# Mutating a nanobody against a DUF3253 domain-containing protein

Target, a DUF3253 domain-containing protein from Alphaproteobacteria: MSKASYVKRVVMTHDTEETEEPVIDPIAQSILDTLADGSALTVEQMAKVIGEQRKKPKDGPQLWRKYMQAVKQQAMHLGKTGKIEIVHKGVVVDPDNFKGRVHLHLKK

Starting nanobody, numbered sequentially along the chain: QVQLQESGGGLVQAGGSLRLSCAASGNISSIFDMGWYRQAPGKEREFVAGITSLFTNYADSVKGRFTISRDNAKNTVYLQMNSLKPEDTAVYYCAAKNLRARYLYWGQGTQVTVSS

The two are predicted to dock like this:
């Protein structure tokens, strides 16, 4: 459970919605939007999609490489918060400790 | 808006092959990803295969047996299905989406039935 989801105790309120959605990282949002159709993508494939979304005319075909670490970090976060599953060879793995080629998909 | 027309479904014996086609028309300049999904009776729709200008991807259950391809001149994607199994029996849907993956267009579906 992240700090962003904690409920603020308000001394005098009794009919107010206390929960506010945390601001989601733009890369995390792109991951969720991309996976919304039920497809599964590797970290590399996701980085390539995000690279295309952010590509400028000067960028070369290797732009996706600079997004690899950010995608991995946001996938770890989304996995820990229960939004996605990280899968290695058909087995859901620990979002804090995964290696090798993994696929990302929305948690069902 | 985008229209998708599937064809190529039918009845086939286990071990056989079918080739599905999906022709896209309309405002297709925004399309980034096209793919195939399937829904068997009593089950949720599941991803089968997808293709972009950057890569292809496959569900584990079909990898090595199914091949997705695209003919950009015809705005058509294909799904070559080999070594078919009774478990592949489903309605197969073509789908398309833009780069943001926020809008999704679906075909009407084509039935594939694999008999033992």
């Amino acid at each position: 459970m992240s700090k962003a989801s904690y409920v603020k105790r308000v001394v005098m309120t009794h009919d107010t919605e206390e929960t506010e959605e945390p601001v989601i990282d733009p890369i995390a949002q792109s991951i969720l939007d991309t996976l919304a159709d039920g497809s599964a993508l590797t970290v590399e494939q996701m980085a390539k999609v995000i690279g295309e979304q952010r590509k400028k005319p000067k960028d070369g075909p290797q732009l996706w490489r600079k997004y690899m670490q950010a995608v991995k970090q946001q996938a770890m976060h989304l996995g820990k918060t229960g939004k996605i599953e990280i899968v290695h060879k058909g087995v859901v793995v620990d979002p804090d400790n995964f290696k090798g080629r993994v696929h990302l998909h929305l948690k069902k | 808006q985008v229209q998708l027309q599937e064809s190529g479904g039918g009845l086939v014996q286990a071990g056989g092959s079918l080739r599905l086609s999906c022709a896209a028309s309309g405002n297709i300049s925004s399309i980034f990803d096209m793919g195939w999904y399937r829904q068997a009776p009593g089950k949720e729709r599941e991803f089968v295969a997808g293709i972009t200008s950057l890569f292809t991807n496959y569900a584990d259950s079909v990898k090595g047996r199914f091949t997705i391809s695209r003919d950009n001149a015809k705005n058509t994607v294909y799904l070559q299905m080999n070594s078919l199994k009774p478990e592949d029996t489903a309605v197969y849907y073509c789908a398309a989406k833009n780069l943001r993956a926020r809008y999704l267009y679906w075909g009407q579906g084509t039935q594939v039935t694999v008999s033992s």

Every structure and binding outcome described here was predicted by computation, not measured.

## Step 1: F32L/L54F/F55I

In the F32L/L54F/F55I variant, predicted recognition of the target was far poorer than in the starting design, the first running best. The binder's F32, in CDR1, had rested against target V49. In CDR2, L54 had lain along target K48 and E52, and F55 against target L41, Q45, K48 and V49. The variant could not be placed reliably on the target, perhaps because staying hydrophobic did not make up for changing shape.

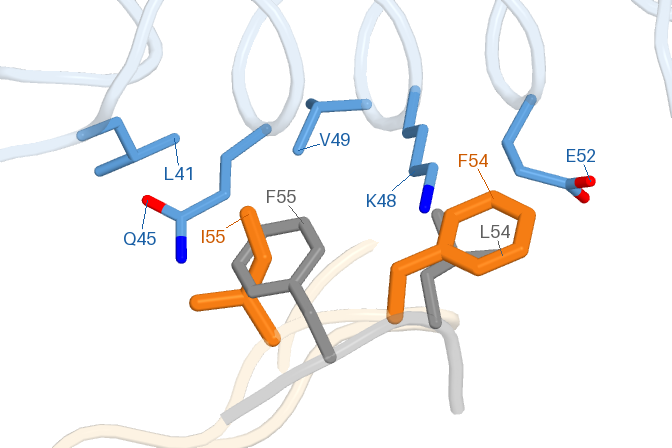
L54F and F55I beside target L41, Q45, K48, V49 and E52, with old side chains gray, new ones orange and target residues blue. These views use one predicted model apiece and draw its polar contacts as dashes; the text follows the consensus of the predictions, so the two can differ.

## Step 2: F55K

Against the running best, F55K was predicted to leave the nanobody a far poorer binder. No dependable binding arrangement emerged. Lysine replaced a flat, nonpolar ring with a flexible, charged chain, probably a bad match for target L41 and V49 and the positive K48. This single mutation marked binder F55 as a likely anchor.

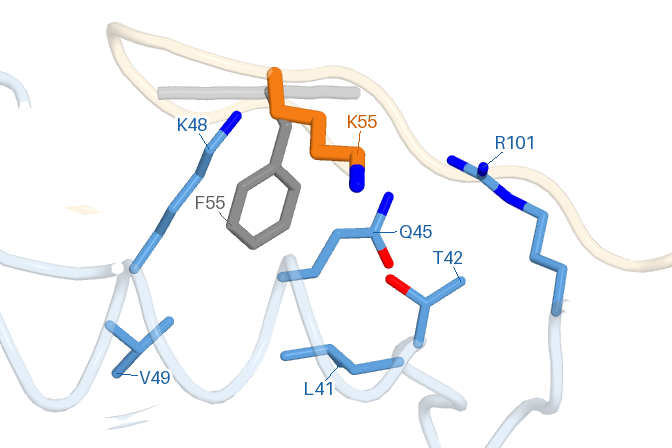
F55K laid onto the earlier pose, near target L41, Q45, K48 and V49.

## Step 3: L54R/F55Q/R102K

The model said L54R/F55Q/R102K greatly weakened the interface with the target. Again the complex was uncertain. The binder's R102, in CDR3, had made no consistent contact, so suspicion fell on the CDR2 pair, where polar side chains replaced the nonpolar ones covering target L41, K48 and V49.

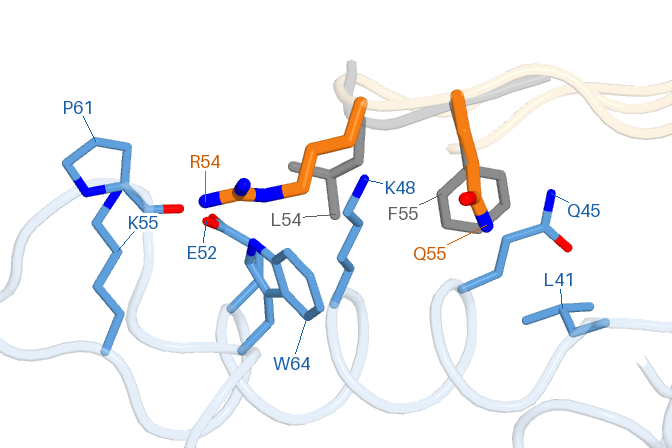
L54R and F55Q laid onto the earlier pose, near target L41, Q45, K48 and E52.

## Step 4: K97R/R100N

K97R/R100N vs. the running best: weaker in the prediction. In CDR3, the binder's K97 had formed a salt bridge with target D37 and a hydrogen bond to the backbone of target T34. Arginine kept only the bridge. Binder R100 had leaned on target Q53, which the shorter asparagine merely grazed. Either loss could have mattered.

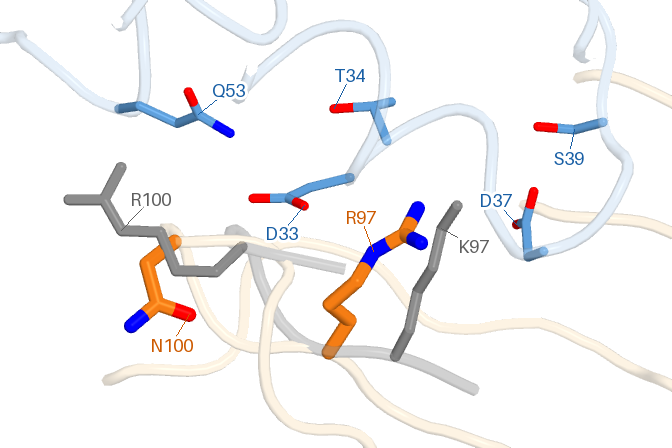
K97R and R100N with target T34, D37 and Q53.

## Step 5: R100H/A101S

The R100H/A101S form of the binder was predicted to grip the target more tightly, and became the running best. Histidine preserved the CDR3 contact with target Q53, while serine gave up alanine's faint contact with target D33 and T34. A compact ring may suit Q53 better than a long, mobile arginine, but neither mutation was tested alone, and the contacts did not explain the gain.

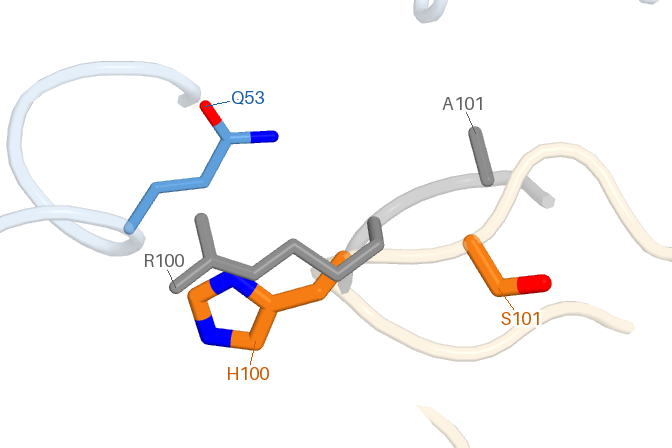
R100H and A101S with target Q53, the old binder laid onto the new pose.

## Step 6: N57Q/H100L/L104F

In the N57Q/H100L/L104F variant, modelled recognition of the target was poorer than in the running best. The binder sat differently. Its CDR2 residue N57 had hydrogen-bonded to the backbone of target A40, whereas the longer glutamine only brushed target G38. Binder position 100 moved from target Q53 to K48 and V49, and position 104, in CDR3, lost its contact with target D37. With the whole pose shifted, no single mutation could be blamed.

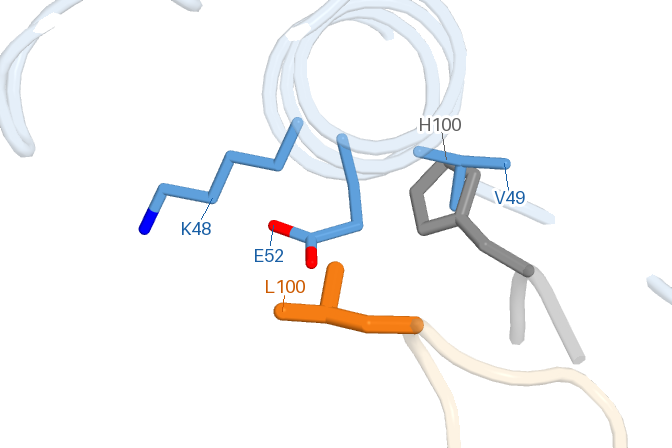
H100L with target K48, V49 and E52, the old binder laid onto the new pose.

## Step 7: K97R

Against the running best, K97R alone was predicted to leave the nanobody a poorer binder. This time arginine retained both the salt bridge to target D37 and the hydrogen bond to the T34 backbone, so the contacts offered no explanation. Its bulkier tip may have fitted less comfortably than lysine's.

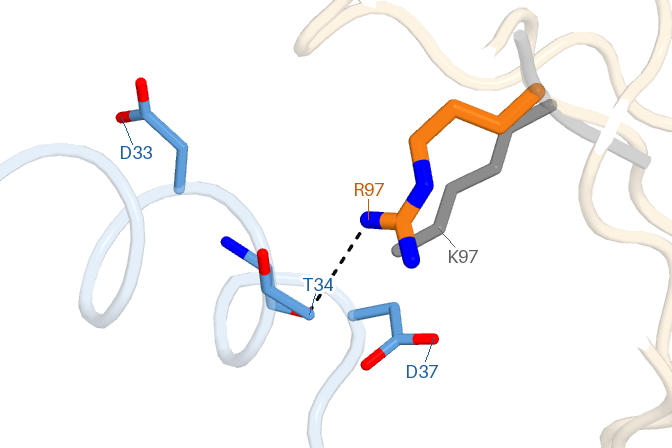
K97R with target D33, T34 and D37.

## Step 8: L54M/F55Y

The model said L54M/F55Y severely weakened the interface with the target. Although both mutations were conservative, no trustworthy complex was found. Tyrosine may have pushed a hydroxyl into the largely nonpolar site at target L41 and V49, and methionine may have followed target K48 and E52 less closely than leucine.

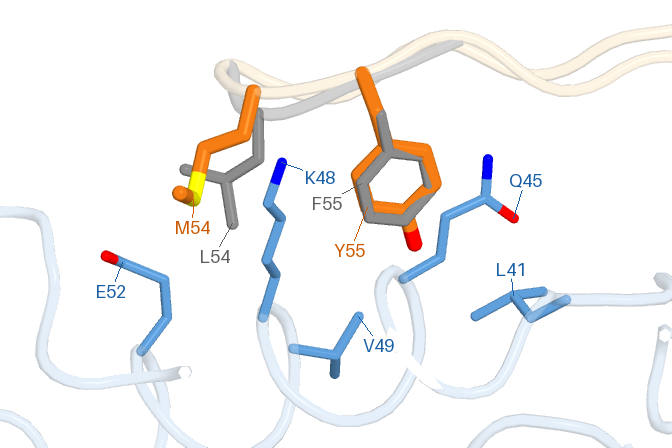
L54M and F55Y laid onto the earlier pose, near target L41, Q45, K48, V49 and E52.

## Step 9: D33S/N57D/Y103F

D33S/N57D/Y103F vs. the running best: predicted to be weaker. The binder's D33, in CDR1, had sat close to the similarly negative target D37, and serine removed that pairing without adding a contact. Binder D57 lost asparagine's hydrogen bond to the target A40 backbone and only skimmed target S39, A40 and L41. Binder position 103, in CDR3, stayed clear of the target. The lost bond may have outweighed any relief from repulsion.

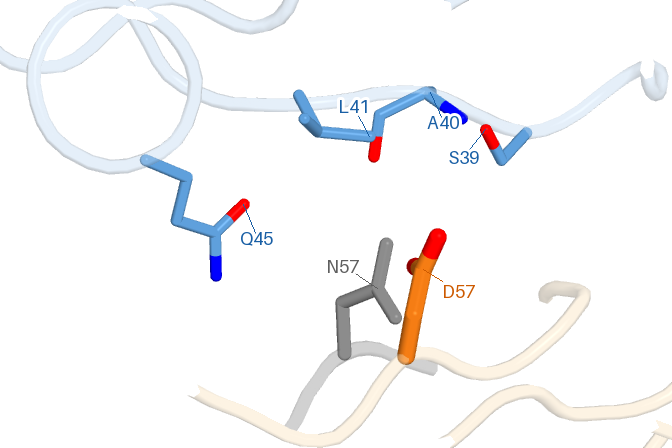
N57D with target S39, A40, L41 and Q45.

## Step 10: L99Y/R102G

The L99Y/R102G form of the binder was expected to grip the target far less tightly. In CDR3, L99 had nestled against target E52 and Q53, with a backbone hydrogen bond to Q53. In the running best, binder R102 also formed a salt bridge with target D33. The variant had no credible placement. Tyrosine may have been too large, while glycine removed the charge needed for that bridge.

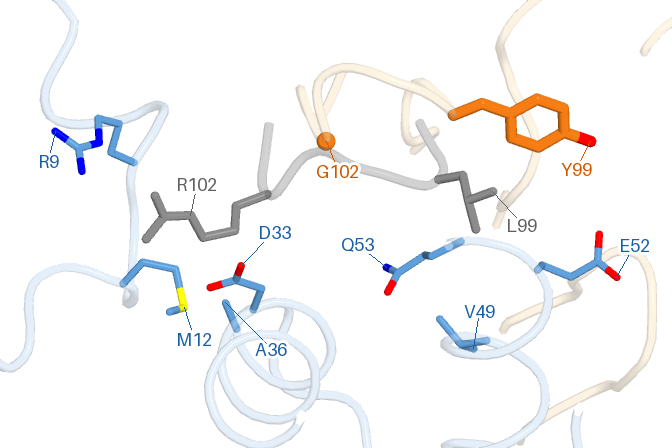
L99Y and R102G laid onto the earlier pose, near target D33, E52 and Q53.

## Step 11: S53R

In the S53R variant, predicted recognition of the target was about equal to that of the running best, and the mutation was not kept. This CDR2 serine had made no lasting contact, whereas arginine reached target E52 to form a salt bridge. Such a bridge can yield little if it barely repays the cost of drawing both charges away from water.

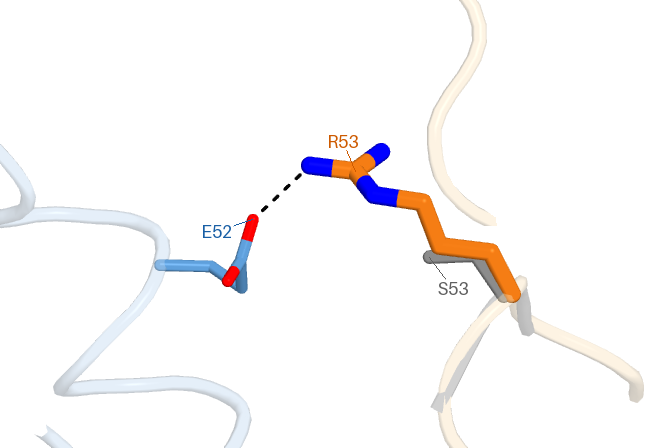
S53R with target E52.

## Step 12: F32I/L99I/Y103S

Against the running best, F32I/L99I/Y103S was predicted to leave the nanobody a much poorer binder. The pose changed. Binder position 32 left target E52, its partner in the running best, for glancing contacts with target S39, L41 and Q45. Binder position 99 traded target E52 and Q53, backbone hydrogen bond included, for Q45 and V49. Binder position 103 still made no contact. Isoleucine branches close to the backbone and may have fitted the original sites poorly.

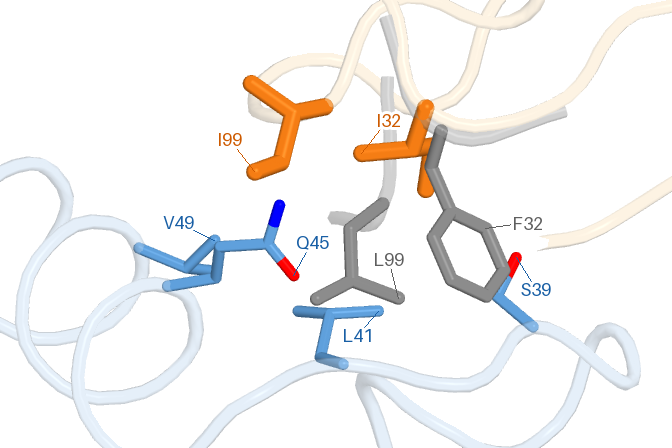
F32I and L99I with target S39, L41, Q45 and V49, the old binder laid onto the new pose.

## Step 13: N57D/L99F

The model said N57D/L99F sharply weakened the interface with the target. No convincing complex remained. Aspartate lacks the side-chain hydrogen-bond donor that binder N57 could offer target A40, and phenylalanine may have crowded target E52 and Q53. N57D had still allowed a pose in step 9, which cast more suspicion on L99F.

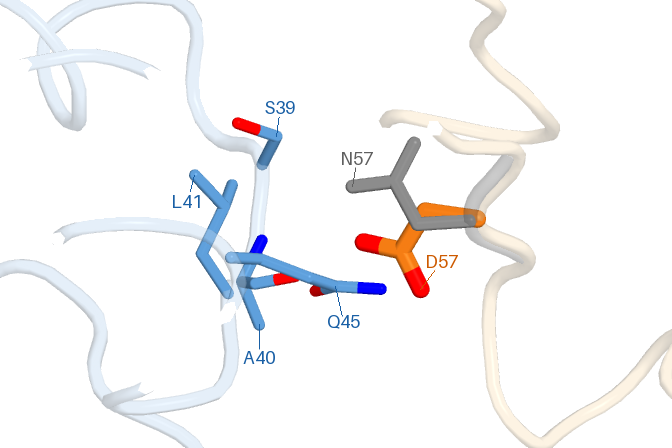
N57D laid onto the earlier pose, near target S39, A40, L41 and Q45.

## Step 14: N98D/H100N/Y103D

N98D/H100N/Y103D vs. the running best: far weaker by prediction. The binder's position on the target became unresolved. Of these CDR3 residues, only H100 had made steady contact, with target Q53. Losing its ring may have hurt, as may adding negative charge to a loop that faced target D33, D37 and E52.

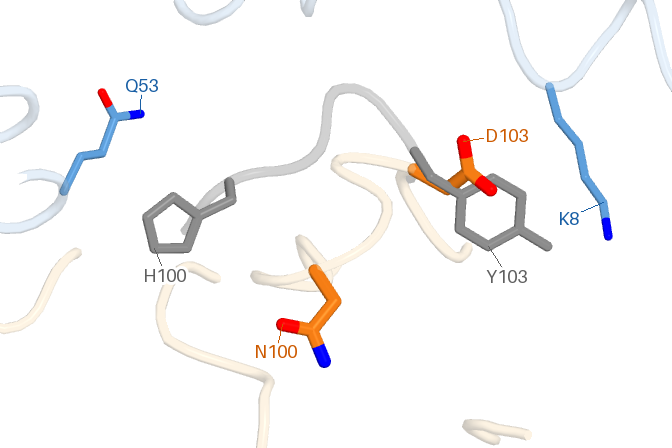
H100N and Y103D laid onto the earlier pose, near target K8 and Q53.

## Step 15: D33R

The D33R form of the binder was predicted to grip the target more tightly, and became the running best. Reversing this CDR1 charge turned an unfavorable pairing with target D37 into a salt bridge, the likely source of the gain. Binder F32 also gained contact with target V49, while binder K97 lost its own bridge to D37.

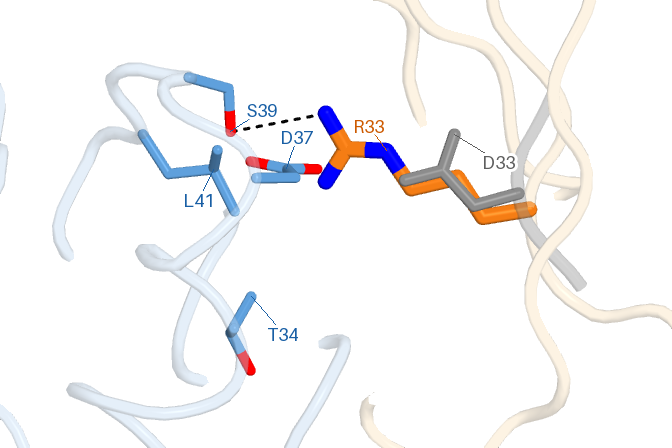
D33R with target T34, D37, S39 and L41.

## Step 16: N57W

In the N57W variant, computed recognition of the target was far poorer than in the running best. By now, binder N57 only lightly touched target S39, A40, L41 and Q45. Tryptophan pressed against L41, but binder F32 shifted from target E52 to Q53, and binder L99 lost both its E52 contact and its backbone hydrogen bond to Q53. The large ring seemed to gain one local contact by disturbing the fit elsewhere.

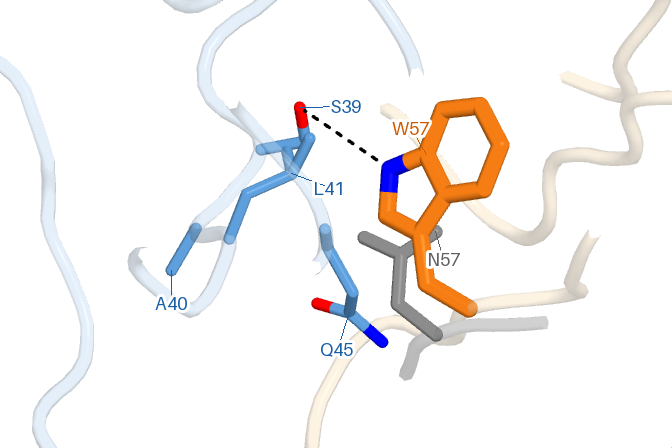
N57W with target S39, A40, L41 and Q45.

## Step 17: S53R/N57D/N98G

Against the running best, S53R/N57D/N98G was predicted to make the nanobody a better binder, and all three mutations were carried forward. Binder R53 bridged to target E52, D57 settled against target L41, and G98, like the asparagine before it, made no regular contact. The binder's framework F47 gained contact with target G38, and its K97 gained contact with target D37 and a hydrogen bond to the T34 backbone. Framework Y37 lost a hydrogen bond to target D37.

Earlier, S53R had been neutral and N57D had appeared only in poorer variants. The gain may have depended on the combination, on R33, or on glycine letting CDR3 relax.

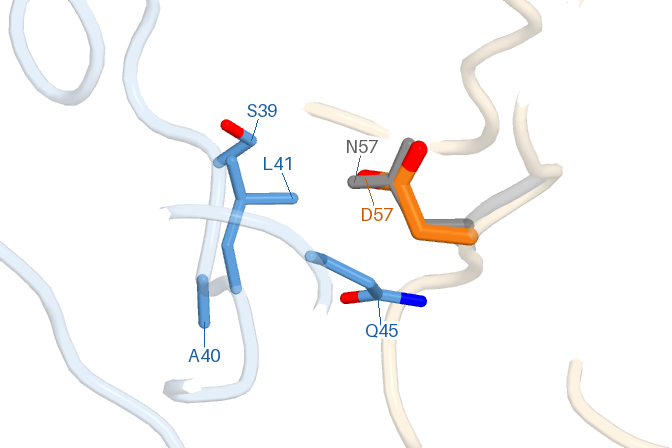
N57D with target S39, A40, L41 and Q45.

## Step 18: R53D

The model said R53D left the interface with the target about as strong as before, and the mutation was not adopted. Aspartate gave up the salt bridge to target E52 and made no stable contact of its own. As in step 11, that bridge appeared to contribute little.

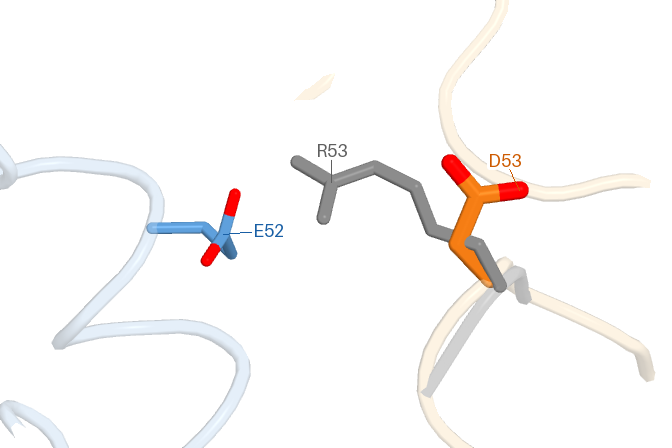
R53D with target E52.

## The final design

The overall best came from step 17 and carried D33R/S53R/N57D/N98G/R100H/A101S. It was predicted to bind far better than the start, with a confidently modelled interface.

Final sequence: QVQLQESGGGLVQAGGSLRLSCAASGNISSIFRMGWYRQAPGKEREFVAGITRLFTDYADSVKGRFTISRDNAKNTVYLQMNSLKPEDTAVYYCAAKGLHSRYLYWGQGTQVTVSS

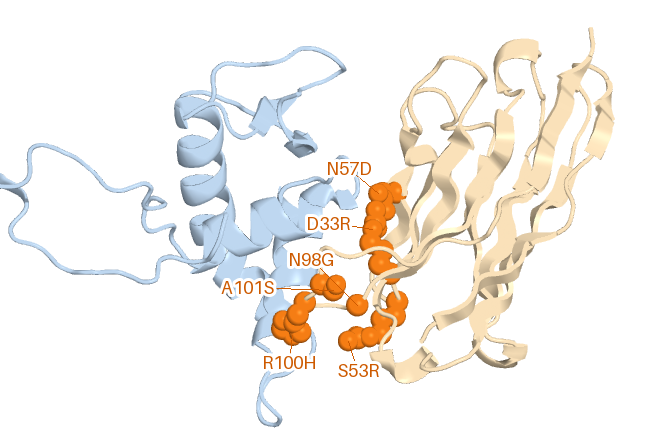
The whole final complex, with the target pale blue, the binder pale orange and side chains that differ from the start as orange spheres.

## What this target wants from a binder

The predictions favored a closely fitted hydrophobic center. Binder F55 covered target L41, Q45, K48 and V49, supported by L54 along target K48 and E52, F32 at target V49 and E52, and L99 at target E52 and Q53. Every variant that altered these binder residues was predicted to bind far worse, although only F55 was changed alone.

They also favored positive charge facing the target's aspartates. Binder R33 and K97 both bridged to target D37 in the final model, with lysine preferred over arginine at 97, and binder R102 paired with target D33. Around these, binder H100 suited target Q53, framework Y37 and F47 lay along target D37 to S39, and framework E44 paired with target K108. Binder position 53 tolerated either charge.

The predictions argued against an acidic residue at binder position 33, a bulky ring at 57, and reshaping the hydrophobic center, even conservatively. They favored new contacts that left the existing fit in place.